# A minibinder on the surface of CheY

Our starting design was a helical minibinder of 85 residues, seated against helices and loops of the chemotaxis protein CheY from Pontibacillus. Every structure and binding outcome here was predicted by computation, and none was measured.

Target sequence: MYSVMLVDDSKLTRSFLKDQLTNSNYHVIAEAADGLEAIELFRLHKPDVTVLDIMIPYYCGMSCLRKMLEIDPTSSIIMCSSIGQQYHIQQSLCLGAKDYIVKPQFNSLKTVLDNVISSI

Starting binder: SRIEELLRVLLEKDPSFGVMLLIYLFIRKNGTEESENIEMYREVAKELGFSSVEEMAESARLFWDFLEGLSDEELDEHAEEVRSR

The binder's fourth helix laid Leu62, Phe63 and Phe66 around target Phe16. Binder Phe17, Met20, Leu48 and Phe50 gathered around target Pro104, while binder Ser59 hydrogen-bonded to the backbone there. The binder's fifth helix and tail reached target Ser10, Lys11 and Leu12. Each round made mutations in the current lead, meaning the best binder so far.

## Round 1: Leu6Phe/Asn37Asp/Glu55Asp

Binder Leu6 grazed target Leu12, Asn37 had no steady partner, and Glu55 hydrogen-bonded to target Asn107. Grafting these mutations onto the starting design left its predicted grip about the same, so they were not kept.

Phe6 settled against target Leu12, but binder Leu10 lost its contact there, so one contact may simply have replaced another. The shorter Asp55 only brushed target Asn107.

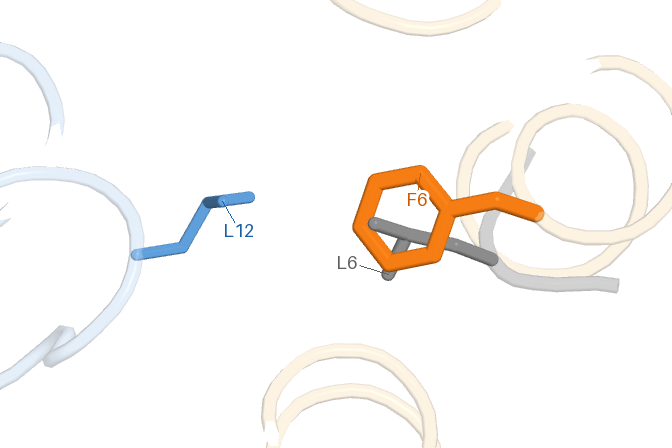
Leu6Phe beside target Leu12, with the old side chain in gray, the new one in orange and the target in blue. In every panel, a dashed line is a polar contact in that particular model; the text follows the consensus of the predictions, so the two can differ.

## Round 2: Gly49Glu/Glu58Gln/Phe66Leu

Binder Gly49 made a backbone hydrogen bond to target Gln105, Glu58 had no lasting contact, and Phe66 covered target Ser15, Phe16 and Asp19. Here's what the trio did: it sharply lowered predicted affinity.

The binder could no longer be placed reliably, so there were no contacts to interpret. Losing either a flexible loop glycine or a broad aromatic ring could have been responsible.

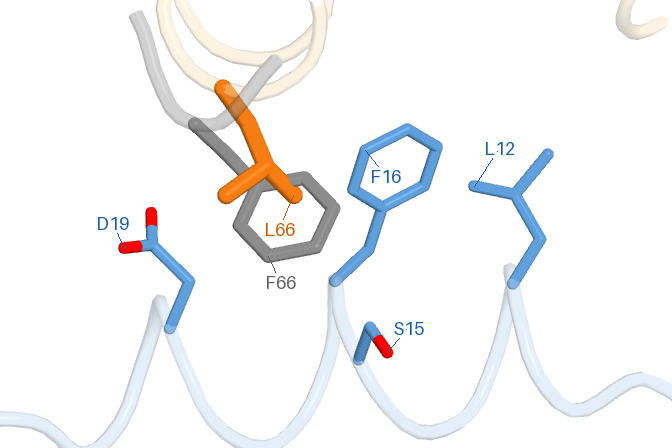
Phe66Leu with target Leu12, Ser15, Phe16 and Asp19.

## Round 3: Leu10Phe/Glu81Asn

Binder Leu10 rested on target Leu12, and Glu81 on target Lys11. Once both mutations were in place, the design was predicted to bind far more loosely.

Phe10 still met target Leu12, Asn81 scarcely reached target Lys11, and binder Arg85 swapped target Ser10 for a salt bridge with Asp9. Removing an acid beside a lysine may have hurt, as may the added bulk at position 10.

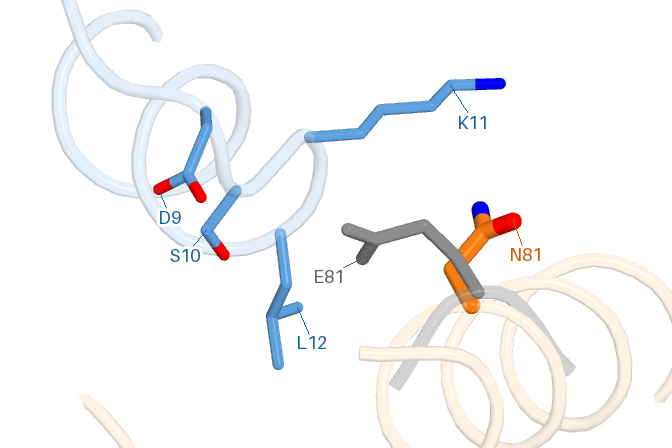
Glu81Asn with target Asp9, Ser10, Lys11 and Leu12.

## Round 4: Phe17Tyr

Phe17, in the binder's second helix, lay against target Pro104 and Phe106. Grafting in tyrosine improved the predicted grip, and this became the current lead.

Tyr17 hydrogen-bonded to target Thr13 and contacted Lys103 and Phe106. Binder Phe63 also gained target Phe106, and binder Phe66 gained target Leu12. The added hydroxyl probably supplied a polar anchor while preserving the ring's packing.

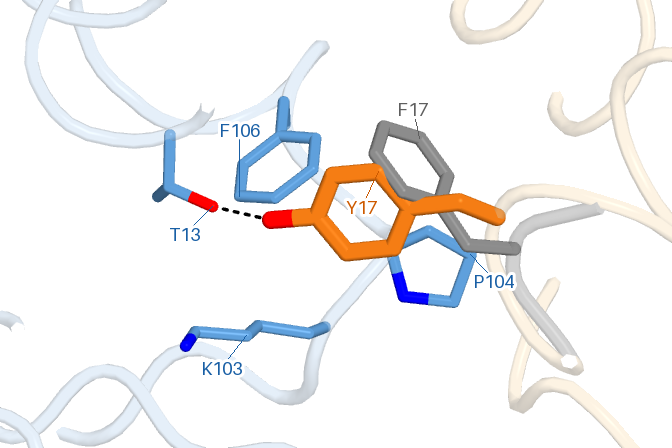
Phe17Tyr with target Thr13, Lys103, Pro104 and Phe106.

## Round 5: Tyr17Trp/Ser59His/Phe66Asn

Binder Tyr17 held target Thr13, Ser59 bonded to the backbone of target Pro104 and Phe106, and Phe66 covered the patch around target Phe16. The effect on predicted affinity was a steep fall.

No dependable bound arrangement emerged. Histidine may have been too large for serine's niche, and asparagine too polar for the patch, but the mutations could not be judged separately.

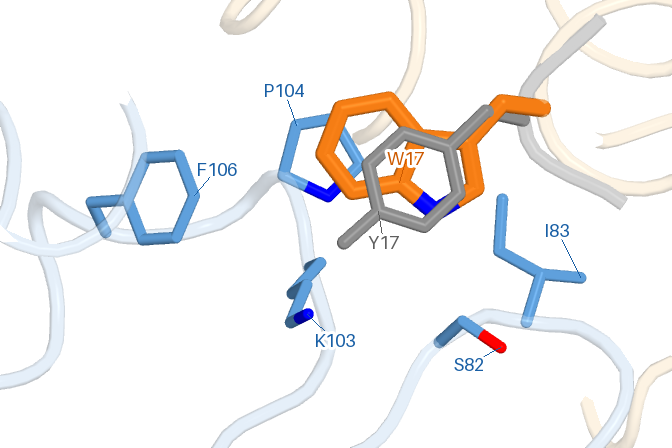
Tyr17Trp near target Lys103, Pro104 and Phe106, with the old binder laid onto the new pose.

## Round 6: Leu48Val/Gly49Ser/Glu81Gln

Binder Leu48 touched target Pro104 and, like Gly49, made a backbone hydrogen bond to target Gln105. Glu81 lay along target Lys11. With these mutations installed, modelled binding was looser.

Val48 lost its bond and most of its packing, although Ser49 kept its own bond and Gln81 found the backbone of target Asp9. Binder Ser59 and Phe63 both lost target Phe106, suggesting a poorer seat around the proline loop.

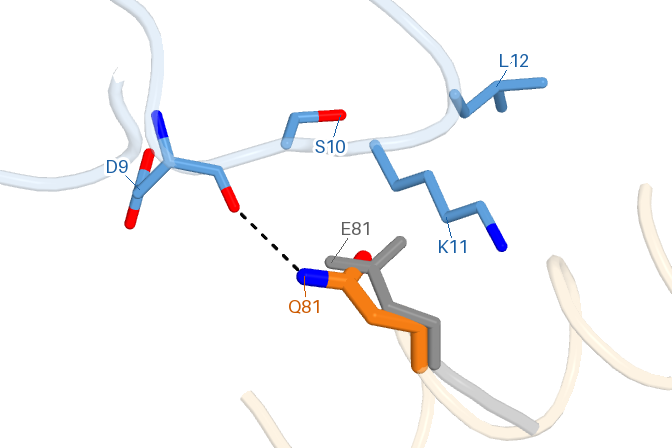
Glu81Gln with target Asp9, Ser10, Lys11 and Leu12.

## Round 7: Glu55Asp

Glu55, in the binder's fourth helix, hydrogen-bonded to target Asn107. Grafting aspartate alone onto the current lead left its predicted grip essentially unchanged, and the lead stood.

Asp55 hardly reached that asparagine, so the bond apparently contributed little. Surface hydrogen bonds often do, because water can satisfy both partners.

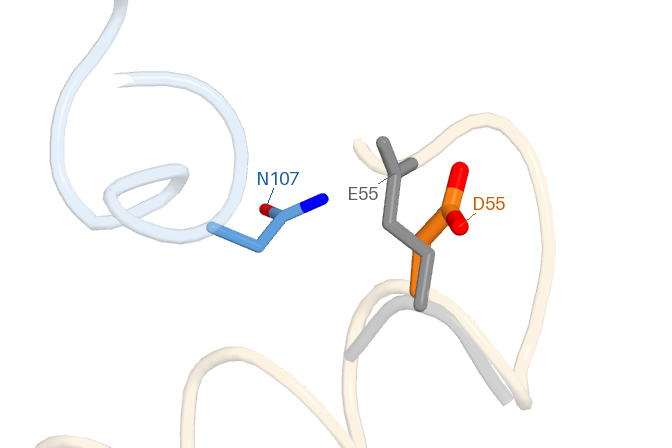
Glu55Asp beside target Asn107.

## Round 8: Ser16Gln/Tyr17Glu/Leu62Lys

Binder Ser16 skimmed target Pro104, Tyr17 engaged target Thr13, Lys103 and Phe106, and Leu62 met target Phe16 and Asn107. Here's what this set did: it greatly reduced computed affinity.

Glu17 kept the hydrogen bond to target Thr13 but lost the ring's packing, while Gln16 and Lys62 made only glancing contacts. Charged side chains probably suited this hydrophobic surface poorly, even with that bond intact.

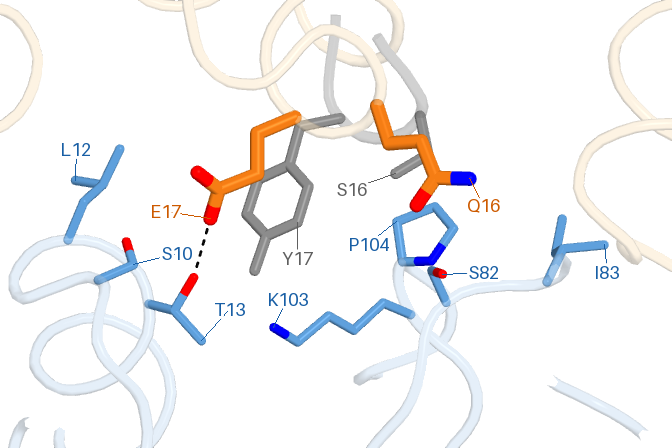
Tyr17Glu and Ser16Gln with target Thr13, Ser82, Lys103 and Pro104.

## Round 9: Ser16Leu/Met20Ile/His78Leu

Binder Met20 pressed against target Pro104, which Ser16 brushed, and His78 lay on target Lys11 and Leu12. Once these were replaced, the binder was expected to hold more loosely.

Ile20 and Leu78 kept the same partners, and Leu16 remained peripheral. However, binder Tyr17 lost target Lys103, and binder Ser59 and Phe63 lost target Phe106, so the cost may have been indirect.

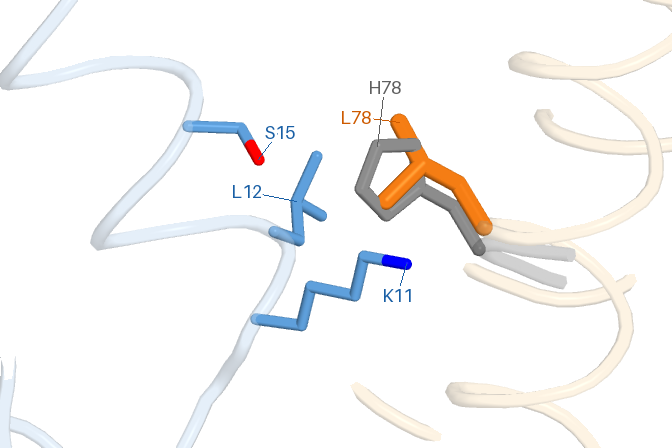
His78Leu with target Lys11, Leu12 and Ser15.

## Round 10: Glu77Gln

Glu77, in the binder's fifth helix, just reached target Lys11. Swapping in glutamine left the predicted grip much as it was, and the mutation was not retained.

Gln77 had no steady target contact. The charge at this edge position seemed to matter little.

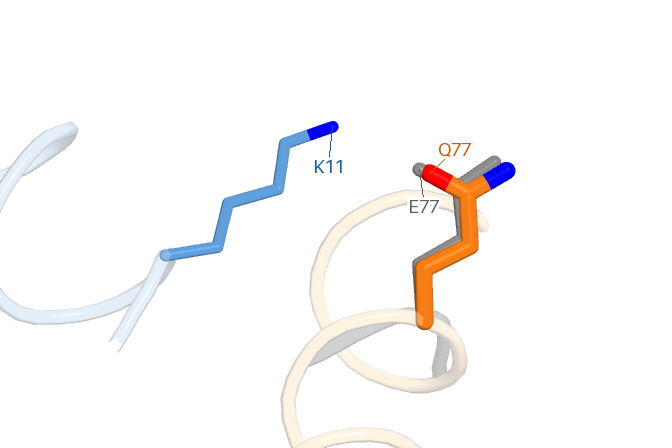
Glu77Gln near target Lys11.

## Round 11: Leu62Met

Binder Leu62 sat against target Phe16 and Asn107. Here's what methionine did: it lowered predicted affinity.

Met62 kept target Asn107 but lost Phe16, and binder Ser59, Phe63 and Phe66 shed contacts too. Both side chains are hydrophobic, so leucine's branched shape was probably what helped seat this helix.

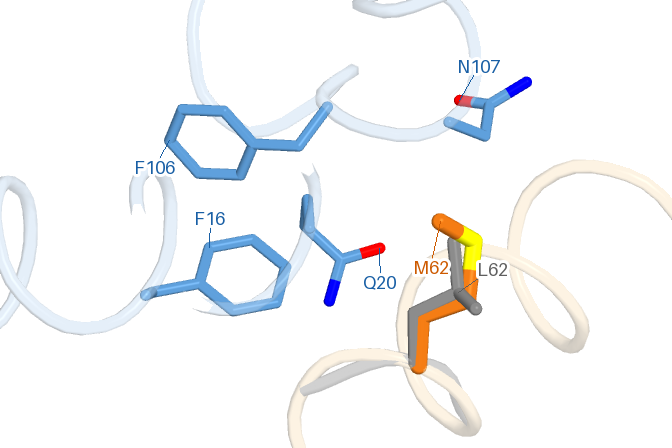
Leu62Met with target Phe16, Gln20, Phe106 and Asn107.

## Round 12: Phe63Val

Binder Phe63 spanned target Leu12, Phe16 and Phe106. Once valine took its place, modelled binding weakened.

Val63 retained the target's phenylalanines, but both it and binder Phe66 lost target Leu12. Valine was perhaps too short to fill the space, and its branching near the backbone is also unfavorable in helices.

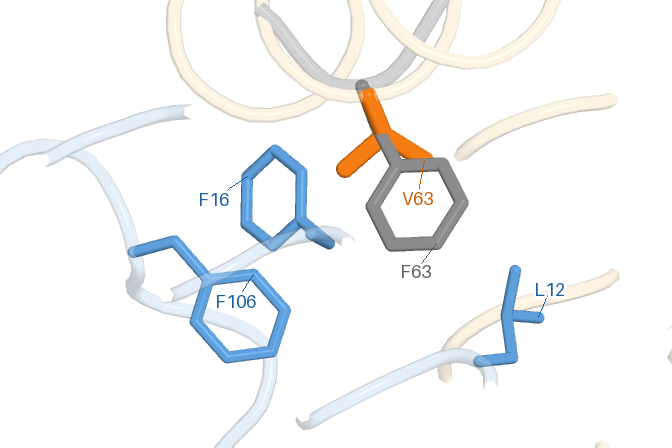
Phe63Val with target Leu12, Phe16 and Phe106.

## Round 13: Glu43Arg/Glu55Asp/Phe63Met

Binder Glu43 had no stable target contact, Glu55 bonded to target Asn107, and Phe63 bridged target Leu12, Phe16 and Phe106. Grafting on this combination strengthened the predicted grip, and all three mutations entered the current lead.

Met63 touched the same target residues that valine had, so the list of partners did not explain the difference, though a longer, flexible chain may have fitted better. Binder Ser16 now nestled against target Pro104, and binder Glu58 against target Asn107. Asp55 had been neutral alone, while Arg43, despite making no steady contact, could have acted through charge.

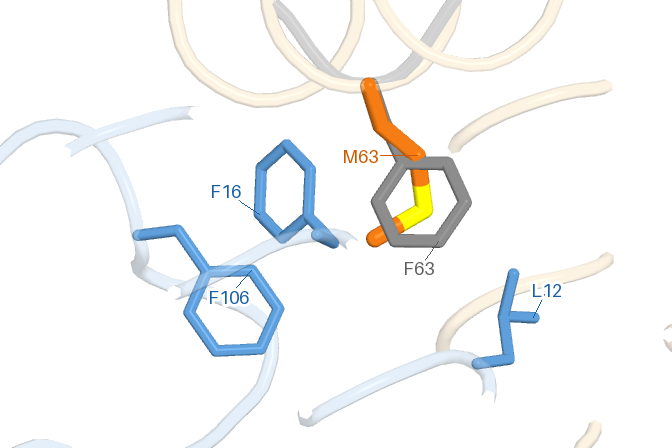
Phe63Met with target Leu12, Phe16 and Phe106.

## Round 14: Ser16Phe/Leu67Val/Arg85Lys

Binder Ser16 contacted target Pro104, Leu67 grazed target Leu12, and Arg85 hydrogen-bonded to target Ser10. What these mutations did to predicted affinity was to cut it severely.

The binder's new Phe16 lay against target Ser82, and binder Tyr17 lost target Lys103 and Pro104. Val67 had no steady partner, while Lys85 formed a salt bridge with target Asp9. Bulk at position 16 may have pried the neighboring tyrosine from the loop.

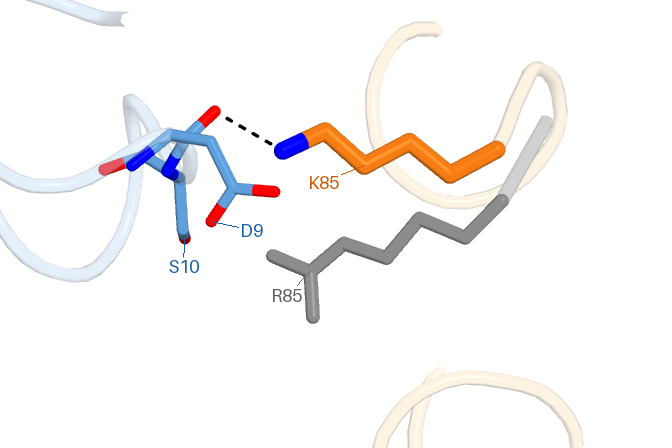
Arg85Lys with target Asp9 and Ser10.

## Round 15: Gly49Leu/Ser59Val

Binder Gly49 and Ser59 both hydrogen-bonded to the target stretch from Pro104 to Phe106. Once they were mutated, predicted binding was far weaker.

The complex had no trustworthy geometry. Valine lacks serine's hydroxyl, and leucine cannot bend a loop as glycine can, so either might have undone the fit.

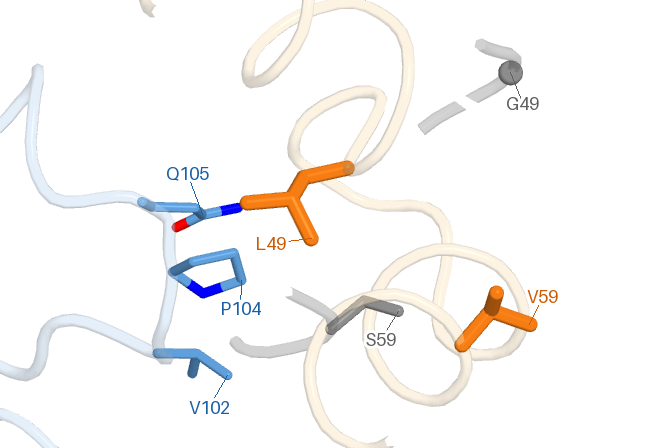
Gly49Leu and Ser59Val near target Val102, Pro104 and Gln105, with the old binder laid onto the new pose.

## Round 16: Ala60Gly/Phe66Trp

Binder Ala60 had no consistent target contact, and Phe66 lay across target Ser15, Phe16 and Asp19. Grafting on the pair tightened the predicted grip, making this the current lead.

Trp66 kept those partners and added target Leu12, where binder Leu6 replaced Leu10. Binder Glu81 gained hydrogen bonds to the backbone of target Lys11 and Leu12. The larger ring plausibly covered the patch better, although Gly60, still without a partner, may have helped the helix adjust.

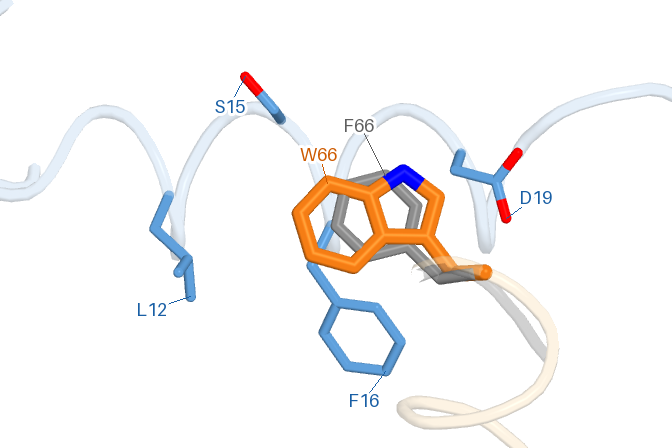
Phe66Trp with target Leu12, Ser15, Phe16 and Asp19.

## Round 17: Tyr17Trp/Ser59Asp

Binder Tyr17 now touched target Leu12, Lys103, Pro104 and Phe106 while bonding to Thr13, and Ser59 held the backbone of target Pro104 and Phe106. Here's what the pair did: it lowered predicted affinity by a wide margin.

Trp17 still bonded to target Thr13 but left Lys103 and Pro104. Asp59 bonded to target Asn107 in place of the earlier backbone partners. Letting go of the proline loop was the likely cost.

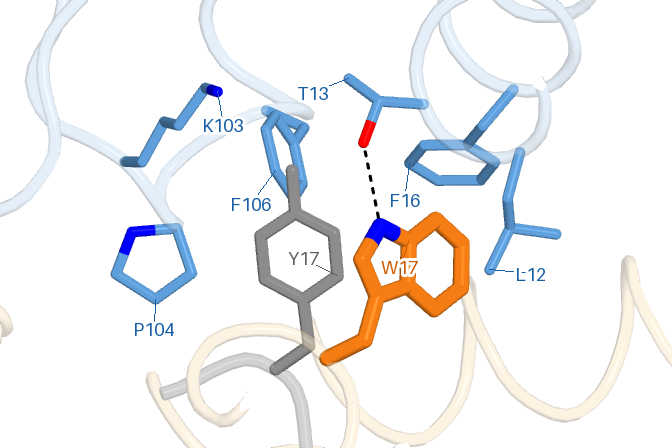
Tyr17Trp with target Leu12, Thr13, Phe16, Lys103, Pro104 and Phe106.

## The final design

The best design came from round 16 and carried Phe17Tyr/Glu43Arg/Glu55Asp/Ala60Gly/Phe63Met/Phe66Trp. It was predicted to bind far better than the start, with a confidently modelled interface.

Final binder: SRIEELLRVLLEKDPSYGVMLLIYLFIRKNGTEESENIEMYRRVAKELGFSSVEDMAESGRLMWDWLEGLSDEELDEHAEEVRSR

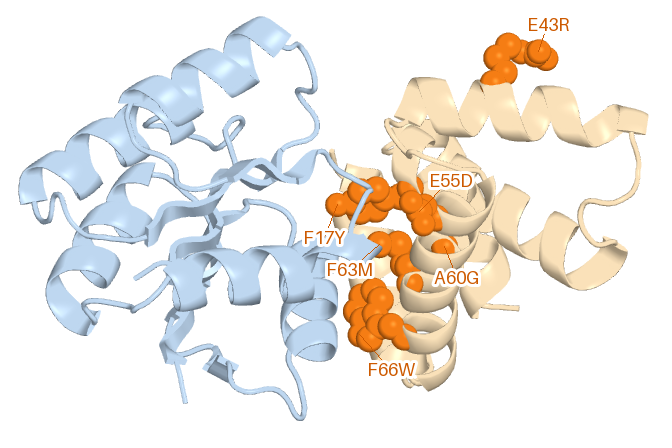
The final complex, with the target in pale blue, the binder in pale orange and side chains that differ from the start as orange spheres.

## What this target wants

Around the target's Pro104 loop, the predictions favored a binder with tyrosine at position 17, offering both a ring and a hydrogen bond to target Thr13. They also favored keeping binder Leu48 and the small Ser16, Gly49 and Ser59, although these were only changed alongside other positions.

Over target Leu12, Phe16 and Phe106, they favored hydrophobic side chains of particular shapes: leucine at binder position 62, methionine at 63 and tryptophan at 66, the last two having arrived with other mutations. At the edge, the best design retained binder Glu81 and Arg85, while positions 55 and 77 tolerated conservative changes.

The clearest things to avoid were methionine at 62 and valine at 63, each predicted to weaken binding alone. The combined mutations also argued against charge at 17 or 62, larger residues at 16, 49 or 59, and giving up the aromatic ring at 66.